Client: The target is (3R)-3-hydroxyacyl-CoA dehydrogenase: MAAHLRLRGTLALVTGGGSGIGRAICARFAREGAQVAIADCDEAGAAQTLRGLQAGDHQALRVDVGCAKSVADLVAQIQARFSRPANVCVNCAGITMDEFLLKQTEEAFDAVLRVNLKGTFLVTQAVAKALVASGASGGSIINLGSIVGKVGNLGQVNYSASKAGVEALSKTAAKELARYGIRCNTVLPGFVRSPMTDKVPQKVLDKFAAMVPLGRLGEPEDVAEVCAFLASDDSRYITGASLEVTGGLFI

The starting nanobody, numbered sequentially, is: QVQLVESGGGLVQAGGSLRLSCAASRRISDFDAMAWFRQAPGKEREFVAKIYVSGGVTTYGDSVKGRFTISRDNAEYLVYLQMDSLKPEDTAVYYCAARGGLEFGLPLLEYSYWGQGTQVTVSS

A model of the two together, with the target as the first chain:
């Protein structure tokens, strides 16, 4: 098998890289030849991801994406460690705090928006500023939305609002950053397996899998493959797009 | 496979304090949320407090807000309910509960795992 190194020469920042989809993205990017800055609020999770990567020049870093100072420190640490800005950025950090509308609290609403929406804005802005300041031409920003941002979902008024906002934010960023050769796209997963699925009864998982036309929950690797495509020159004419990686859920 | 065991219940005078513990057989970080519920004799089970594992946000039932605090230990196998300014109306069996999750789209509002409960009695 010939080595496929579409991301050779890439320095990729992946937020939420300490678990789930973010971990799979880090692994896929490293396999395709990228250097990876694995960023997560969970230092142990980021370190675990680092230990699982193929040989290469990678680093695990702590970040609270909802904190502007933490994001600034992250960018500075990347510059210090790699002597250049990240030219690929995946905003995969995200949380849920599910509750029906009539019982949902302001605190849980604000917390989800702070991480998912504000955090995506802060990291996108910081990475783009660093790229522009360096005089580099080119870059790719990939933001994780969700199909529920388009259609809604019971118990997720905060999460769905945050993910709809990420999609809208990404389109504006794509328009503004195009003059610098920086693309910005959104990936919209459907139902994807995570470590928390082991805590969901199998009957419930089967019910959700039955809703998916392809007949199964997605795997983190299904999303990671699309992120690698969007990080690479194979997608050089794609910006401002929303790519559904859902198995056909809600079509 | 998941076991939750409550402890720390007992008899206390009104105005007093009590701390309940819930020991989980799995790491708490493997769950979406942990919660406390209570049930007084002849009444329906009532929500008391919840902690979302991601982000650590806590929420409380109206009758206990400002008096009770949910928290977790650093090793992430214990969840606590600190109960202050206890009232006779707080007398109930207290249950620890946990729910799993998906990153996307599951209605995970039902708790799949429950402890056996611990009795709290508040005398006037």
């Amino acid at each position: 098998m010939a080595a496929h190194l579409r991301l050779r020469g890439t320095l990729a920042l992946v937020t939420g890289g300490g678990s789930g989809i973010g971990r799979a993205i880090c692994a896929r990017f490293a396999r395709e030849g990228a250097q990876v800055a694995i960023a997560d609020c969970d230092e142990a999770g980021a370190a675990q991801t680092l230990r699982g990567l193929q040989a290469g020049d990678h680093q695990a870093l702590r970040v609270d994406v909802g904190c502007a100072k933490s994001v600034a420190d992250l960018v500075a640490q990347i510059q210090a460690r790699f002597s250049r800005p990240a030219n690929v950025c995946v905003n995969c950090a995200g949380i849920t705090m599910d509750e029906f509308l009539l019982k949902q609290t302001e605190e849980a609403f604000d917390a989800v928006l702070r991480v998912n929406l504000k955090g995506t804005f802060l990291v996108t802005q910081a990475v783009a500023k660093a790229l522009v300041a360096s005089g580099a031409s080119g870059g790719s920003i990939i933001n994780l939305g969700s199909i529920v941002g388009k259609v809604g979902n019971l118990g997720q008024v905060n999460y769905s609002a945050s993910k709809a906002g990420v999609e809208a934010l990404s389109k504006t960023a794509a328009k503004e950053l195009a003059r610098y050769g920086i693309r910005c796209n959104t990936v919209l997963p459907g139902f994807v397996r995570s470590p928390m699925t082991d805590k969901v009864p199998q009957k419930v998982l089967d019910k959700f899998a039955a809703m998916v036309p392809l007949g199964r929950l997605g795997e983190p690797e299904d999303v990671a493959e699309v992120c690698a495509f969007l990080a690479s020159d194979d997608s050089r004419y794609i910006t401002g797009a929303s790519l559904e990686v859902t198995g056909g859920l809600f079509i | 496979q998941v076991q939750l065991v409550e402890s720390g219940g007992g008899l206390v005078q009104a105005g007093g304090s009590l701390r309940l513990s819930c020991a989980a057989s799995r790491r708490i970080s493997d769950f979406d949320a942990m919660a406390w519920f209570r049930q007084a004799p002849g009444k329906e089970r009532e929500f008391v407090a919840k902690i979302y594992v991601s982000g650590g946000v806590t929420t409380y039932g109206d009758s206990v807000k400002g008096r009770f605090t949910i928290s977790r230990d650093n090793a992430e196998y214990l969840v606590y309910l600190q109960m202050d300014s206890l009232k006779p109306e707080d007398t109930a069996v207290y249950y620890c509960a946990a729910r799993g999750g998906l990153e996307f789209g599951l209605p995970l509002l039902e708790y799949s795992y429950w402890g056996q409960g611990t009795q709290v009695t508040v005398s006037s």

Consultant: However plausible they seem, all structures and binding effects here are computed, not measured.

Client: The first step changes the binder's Y to I at position 52, L to T at 102 and F to W at 104. What happens?

Consultant: Y52 touches the target's M97 and hydrogen-bonds to its D98 backbone, L102 meets its T197, and F104 its I21 and P189. Computed binding goes down sharply. No reliable pose emerges, so the cause is unclear, and the start remains the baseline.

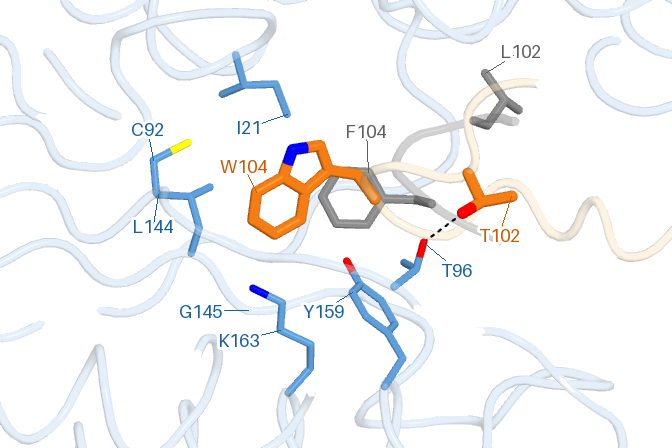
F to W at 104 and L to T at 102 near target I21 and T96, with old side chains gray, new ones orange and target residues blue. Only one of the repeated predictions is pictured each time, with dashes for its possible hydrogen bonds; a bond that most other predictions lack is treated as absent in the text.

Client: What about G to P at position 100, G to L at 101, E to L at 103 and F to H at 104?

Consultant: In this CDR3 stretch, the glycines bond to the target's backbone at M196, T197 and K199, E103 touches its S194, and F104 its I21 and P189. Computed binding goes up, and all four enter the baseline. P100 grazes target M196, L101 bonds to S194, H104 pairs backbones with V192, and L103 reaches F191, F208 and L217. That greasy patch probably suits leucine, though no mutation is isolated.

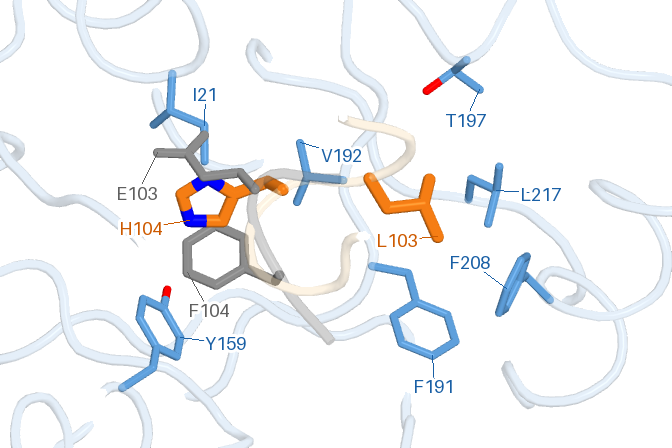
F to H at 104 and E to L at 103, with target V192, F191 and F208.

Client: Next are V to A at position 57, R to Y at 99, L to V at 106 and Y to D at 113.

Consultant: V57 rests on the target's M97, E107 and A108, R99 bonds to its D98 backbone, L106 meets its F191, and Y113 its M196. Computed binding goes down steeply, leaving no trustworthy pose. Disturbing several supports at once may be too much.

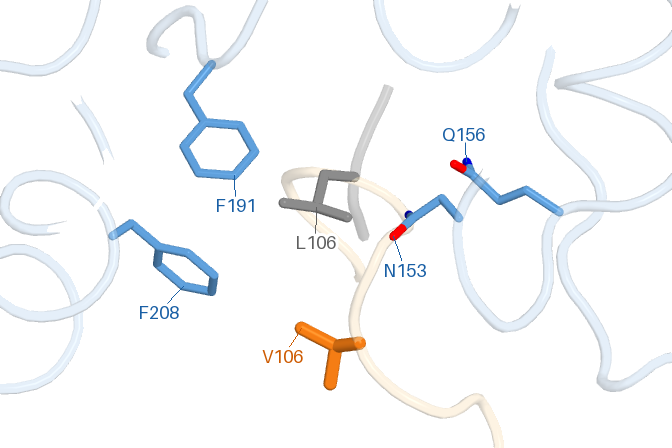
L to V at 106, overlaid on the earlier pose near target F191 and F208.

Client: And Y to F at position 52, L to Q at 102 and Y to I at 113?

Consultant: Y52 bonds to the target's D98, L102 to its S194 and T197 while touching V200 and F208, and Y113 covers its M196. Computed binding goes down a long way. The pose shifts, Q102 moves to target D98, and I113 loses steady contact. F52 lacks the bonding hydroxyl, one possible cause.

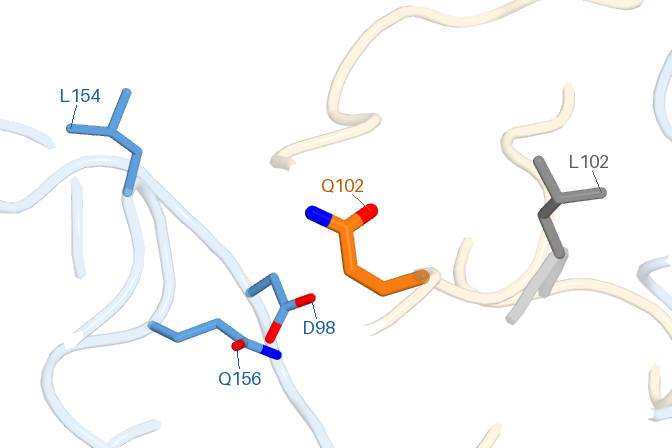
L to Q at 102 near target D98, with the old binder overlaid on the new pose.

Client: Suppose we take D to E at position 32, S to A at 54 and H to Y at 104?

Consultant: D32 bonds to the target's T96, S54 touches its I95, and H104 its I21 and V192. Computed binding goes up, making this the baseline. E32 bonds to the target's D98 backbone despite their like charges, A54 keeps I95, and Y104 keeps V192. Binder R27 also gains a salt bridge to target D42. Glutamate's longer reach may help, but the credit is shared.

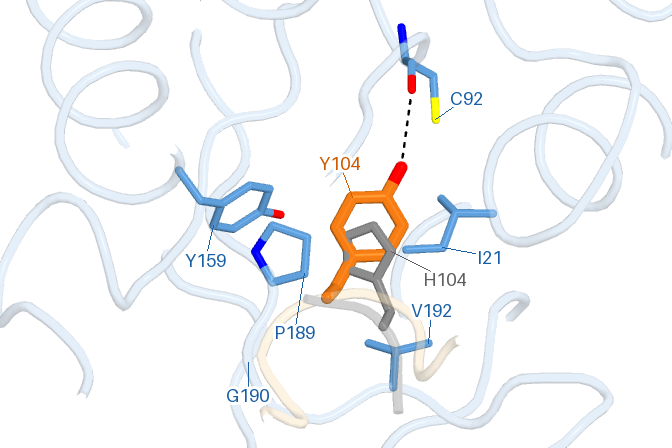
H to Y at 104, with target I21 and V192.

Client: How do G to S at position 55, L to N at 103 and L to E at 106 fare?

Consultant: G55 skims the target's M97, L103 now only brushes its V192 to S194, and L106 lies against its F191 and F208. Computed binding goes down heavily. S55 meets target M97 and N103 gains backbone bonds, but E106 loses F191. A charge probably suits that aromatic surface poorly.

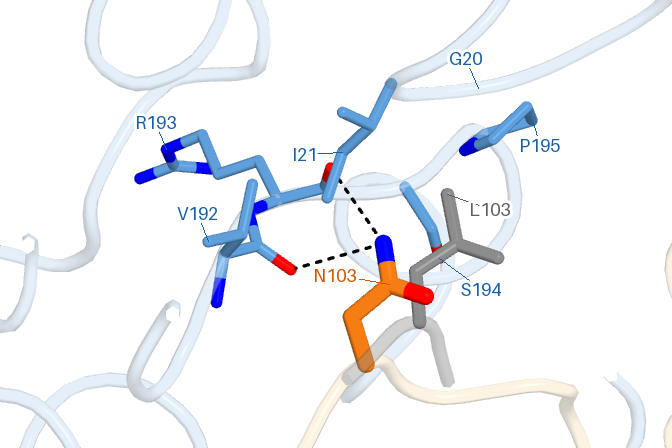
L to N at 103, with target V192 and R193.

Client: What about L to M at position 106 alone?

Consultant: Leucine there contacts the target's F191 and F208. Computed binding holds about steady, and the baseline stays. Methionine keeps both contacts, suggesting either flexible hydrophobic side chain serves.

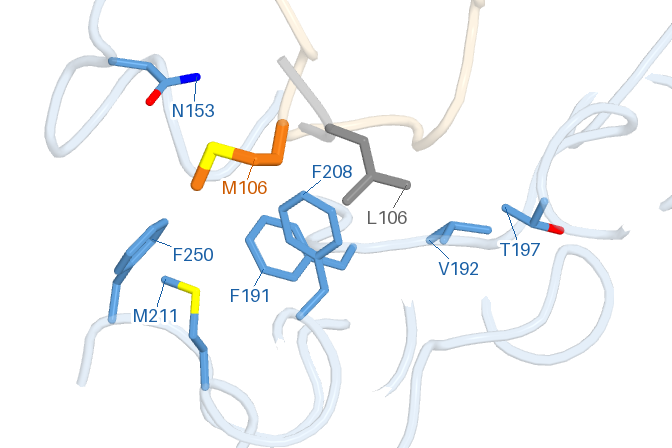
L to M at 106, with target F191 and F208.

Client: Then A to Y at position 54, L to Y at 102, P to L at 107 and L to Q at 109?

Consultant: A54 touches the target's I95, L102 grazes its S194, M196 and T197, P107 meets its N153 and Q156, and L109 its D98 and F100. Computed binding goes down sharply. Y54 and Y102 find contacts, but L107 loses Q156, Q109 disengages, and binder L106 leaves target F191. Lost nonpolar packing may outweigh the gains.

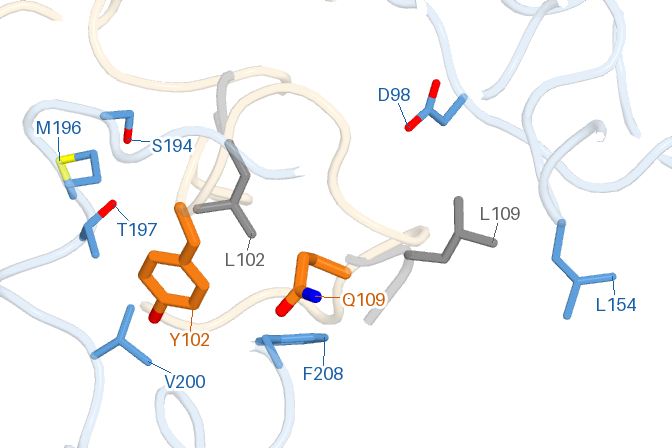
L to Y at 102 and L to Q at 109, with target V200 and D98.

Client: How about D to P at position 30, E to D at 32 and G to S at 55?

Consultant: D30 touches the target's M196, E32 bonds to its D98 backbone, and G55 skims its M97. The result is that computed binding goes down greatly. P30 and S55 contact those same methionines, but D32 loses the bond while staying near D98's negative charge, plausibly leaving repulsion uncompensated.

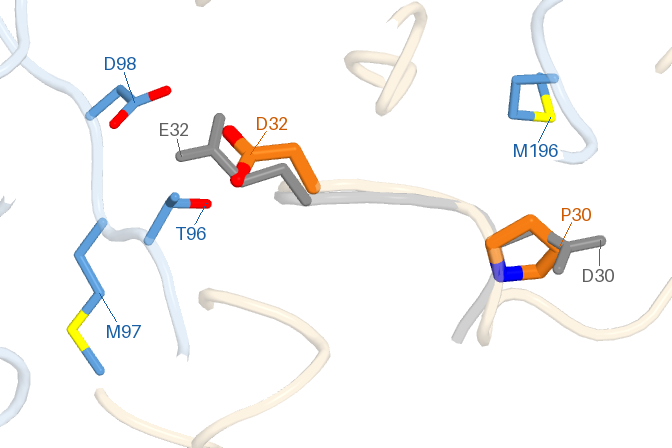
E to D at 32 and D to P at 30, with target D98 and M196.

Client: Now take K to N at position 50, L to G at 101, L to R at 108 and Y to I at 113.

Consultant: K50 lightly touches the target's D98 and E99, L101 bonds to its S194, L108 brushes its F208, and Y113 covers its M196. Computed binding goes down. None of the replacements holds a steady contact, which likely explains the loss.

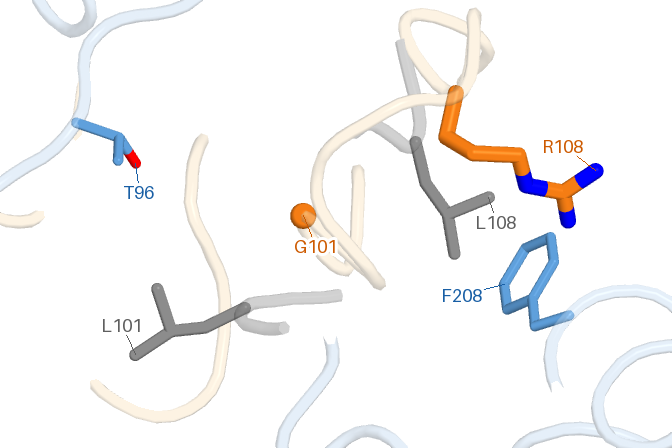
L to G at 101 and L to R at 108, with target T96 and F208.

Client: What follows from E to Y at position 32, V to F at 57, L to G at 101 and Y to F at 104?

Consultant: E32 bonds to the target's D98 and L101 to its S194, while V57 meets its M97, E107 and A108, and Y104 its V192. Here computed binding goes down. In a shifted pose, Y32 bonds to target T96 and D98, F57 adds A111, F104 moves to F191 and F208, and G101 disengages. The new contacts apparently cannot repay the lost ones.

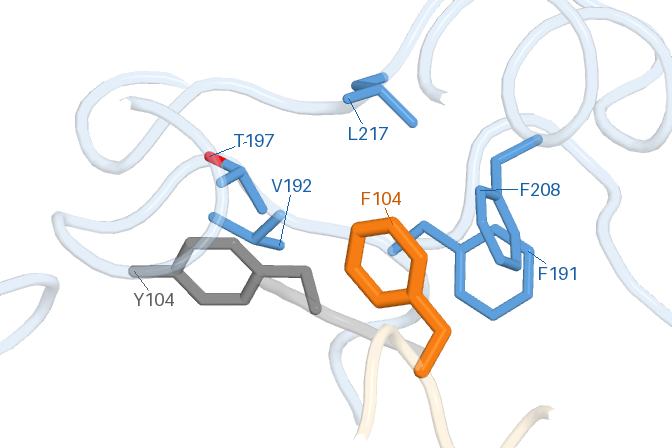
Y to F at 104 near target F191 and F208, with the old binder overlaid on the new pose.

Client: And just L to M at position 102?

Consultant: L102 grazes the target's S194, M196 and T197. Computed binding is essentially unchanged, so leucine stays. M102 touches target V200 and bonds to S194 and T197 through its backbone, which needs no particular side chain.

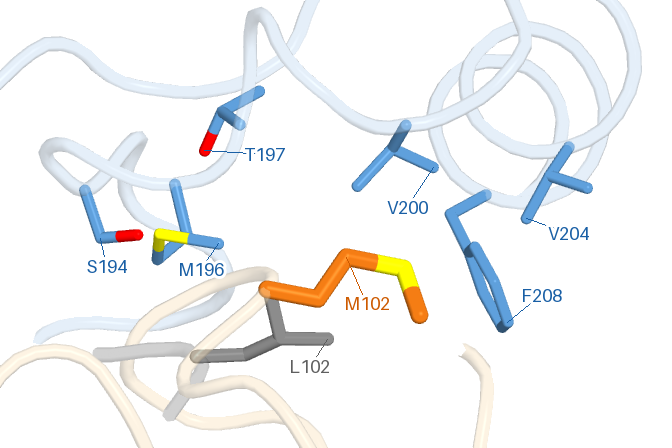
L to M at 102, with target S194, T197 and V200.

Client: What of R to K at position 27, L to H at 103 and Y to H at 104?

Consultant: R27 pairs with the target's D42, L103 brushes its V192 to S194, and Y104 touches its V192. Computed binding stays about level, as does the baseline. K27 loses the salt bridge, while H103 meets target V192 and S194, and H104 meets I21 and P189. These changes may offset each other.

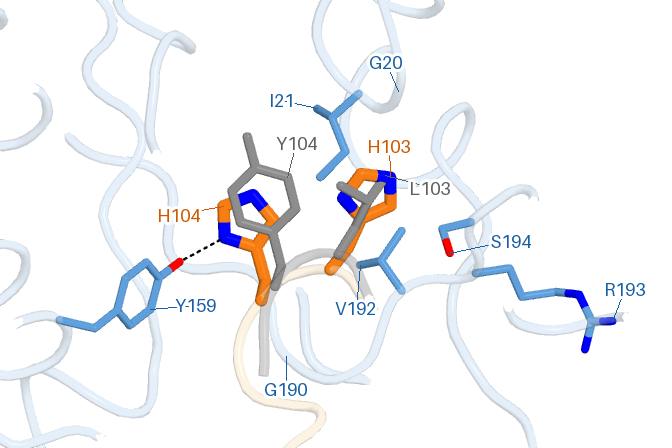
Y to H at 104 and L to H at 103, with target I21 and V192.

Client: Consider E to D at position 32, Y to I at 52 and V to N at 57.

Consultant: E32 and Y52 bond to the target's D98 backbone, and Y52 and V57 contact its M97. Computed binding goes down drastically, with no dependable pose. Plausibly, the grip on that target loop fails.

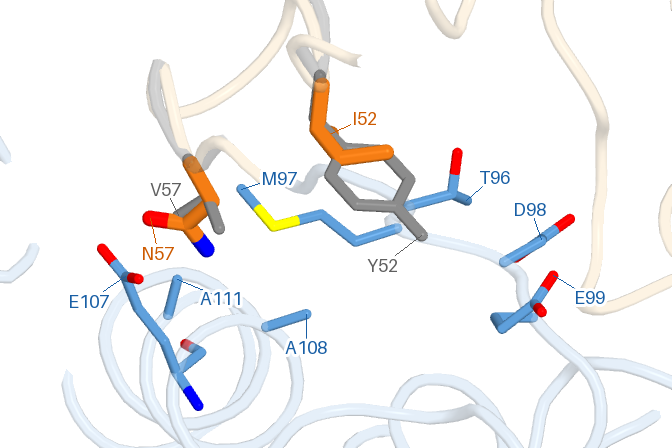
Y to I at 52 and V to N at 57, overlaid on the earlier pose near target M97 and D98.

Client: What does L to I at position 101 do?

Consultant: L101's backbone bonds to the target's S194. Computed binding goes up, and isoleucine joins the baseline. The bond persists, and binder L103 gains contact with target R193. Branching nearer the backbone may steady the loop, though the contacts explain little.

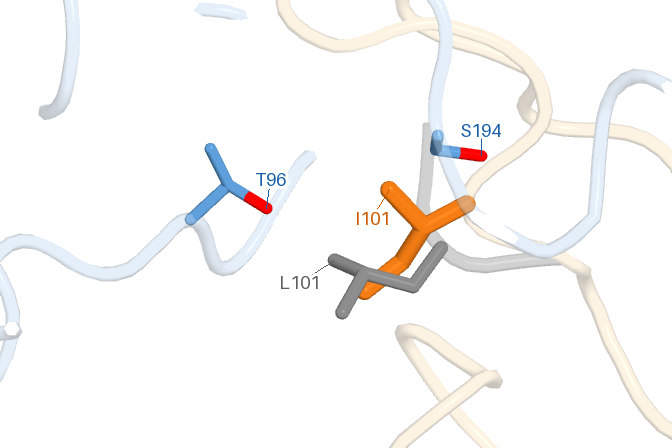
L to I at 101, with target T96 and S194.

Client: And E to Y at position 32, A to R at 54 and Y to F at 104?

Consultant: E32 bonds to the target's T96 and D98, A54 touches its I95, and Y104 pairs backbones with its V192. Computed binding goes down markedly. The pose shifts: Y32 keeps both partners, R54 loses I95, and F104 leaves V192 for F191 and F208. Losing that backbone pairing may contribute.

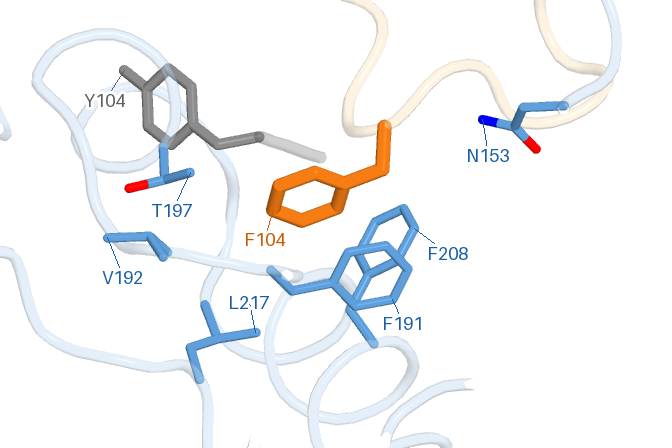
Y to F at 104 near target V192 and F191, with the old binder overlaid on the new pose.

Client: Which design is best overall?

Consultant: The baseline carrying E32, A54, P100, I101, L103 and Y104. Its modelled interface is confident, and its computed binding is far above the start's: QVQLVESGGGLVQAGGSLRLSCAASRRISDFEAMAWFRQAPGKEREFVAKIYVAGGVTTYGDSVKGRFTISRDNAEYLVYLQMDSLKPEDTAVYYCAARPILLYGLPLLEYSYWGQGTQVTVSS

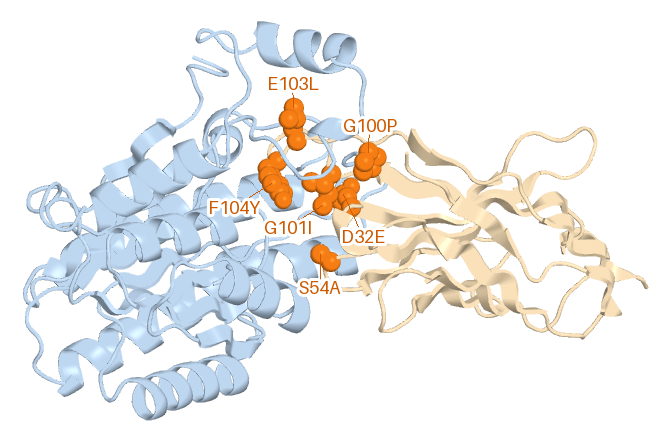
The final complex, target pale blue and binder pale orange, with changed side chains as orange spheres.

Client: So what does this target want?

Consultant: The predictions favor a grip on two regions. At the target's I95 to F100 loop, they favor binder E32, Y52 and R99 bonding to the D98 backbone, a small residue at 54, and hydrophobic V57 and L109.

Along the target's F191 to T197 stretch, they favor backbone bonds from binder positions 101, 102 and 104, with isoleucine at 101, leucine or methionine at 102, and tyrosine or histidine at 104. Binder P100 and Y113 cover target M196, while leucine at 103 and leucine or methionine at 106 cover target F191 and F208.

They caution against shortening E32, replacing Y52, charging position 106, returning glycine to 101, or combining Y32 with F104. These warnings all come from combined mutations, so individual blame remains uncertain.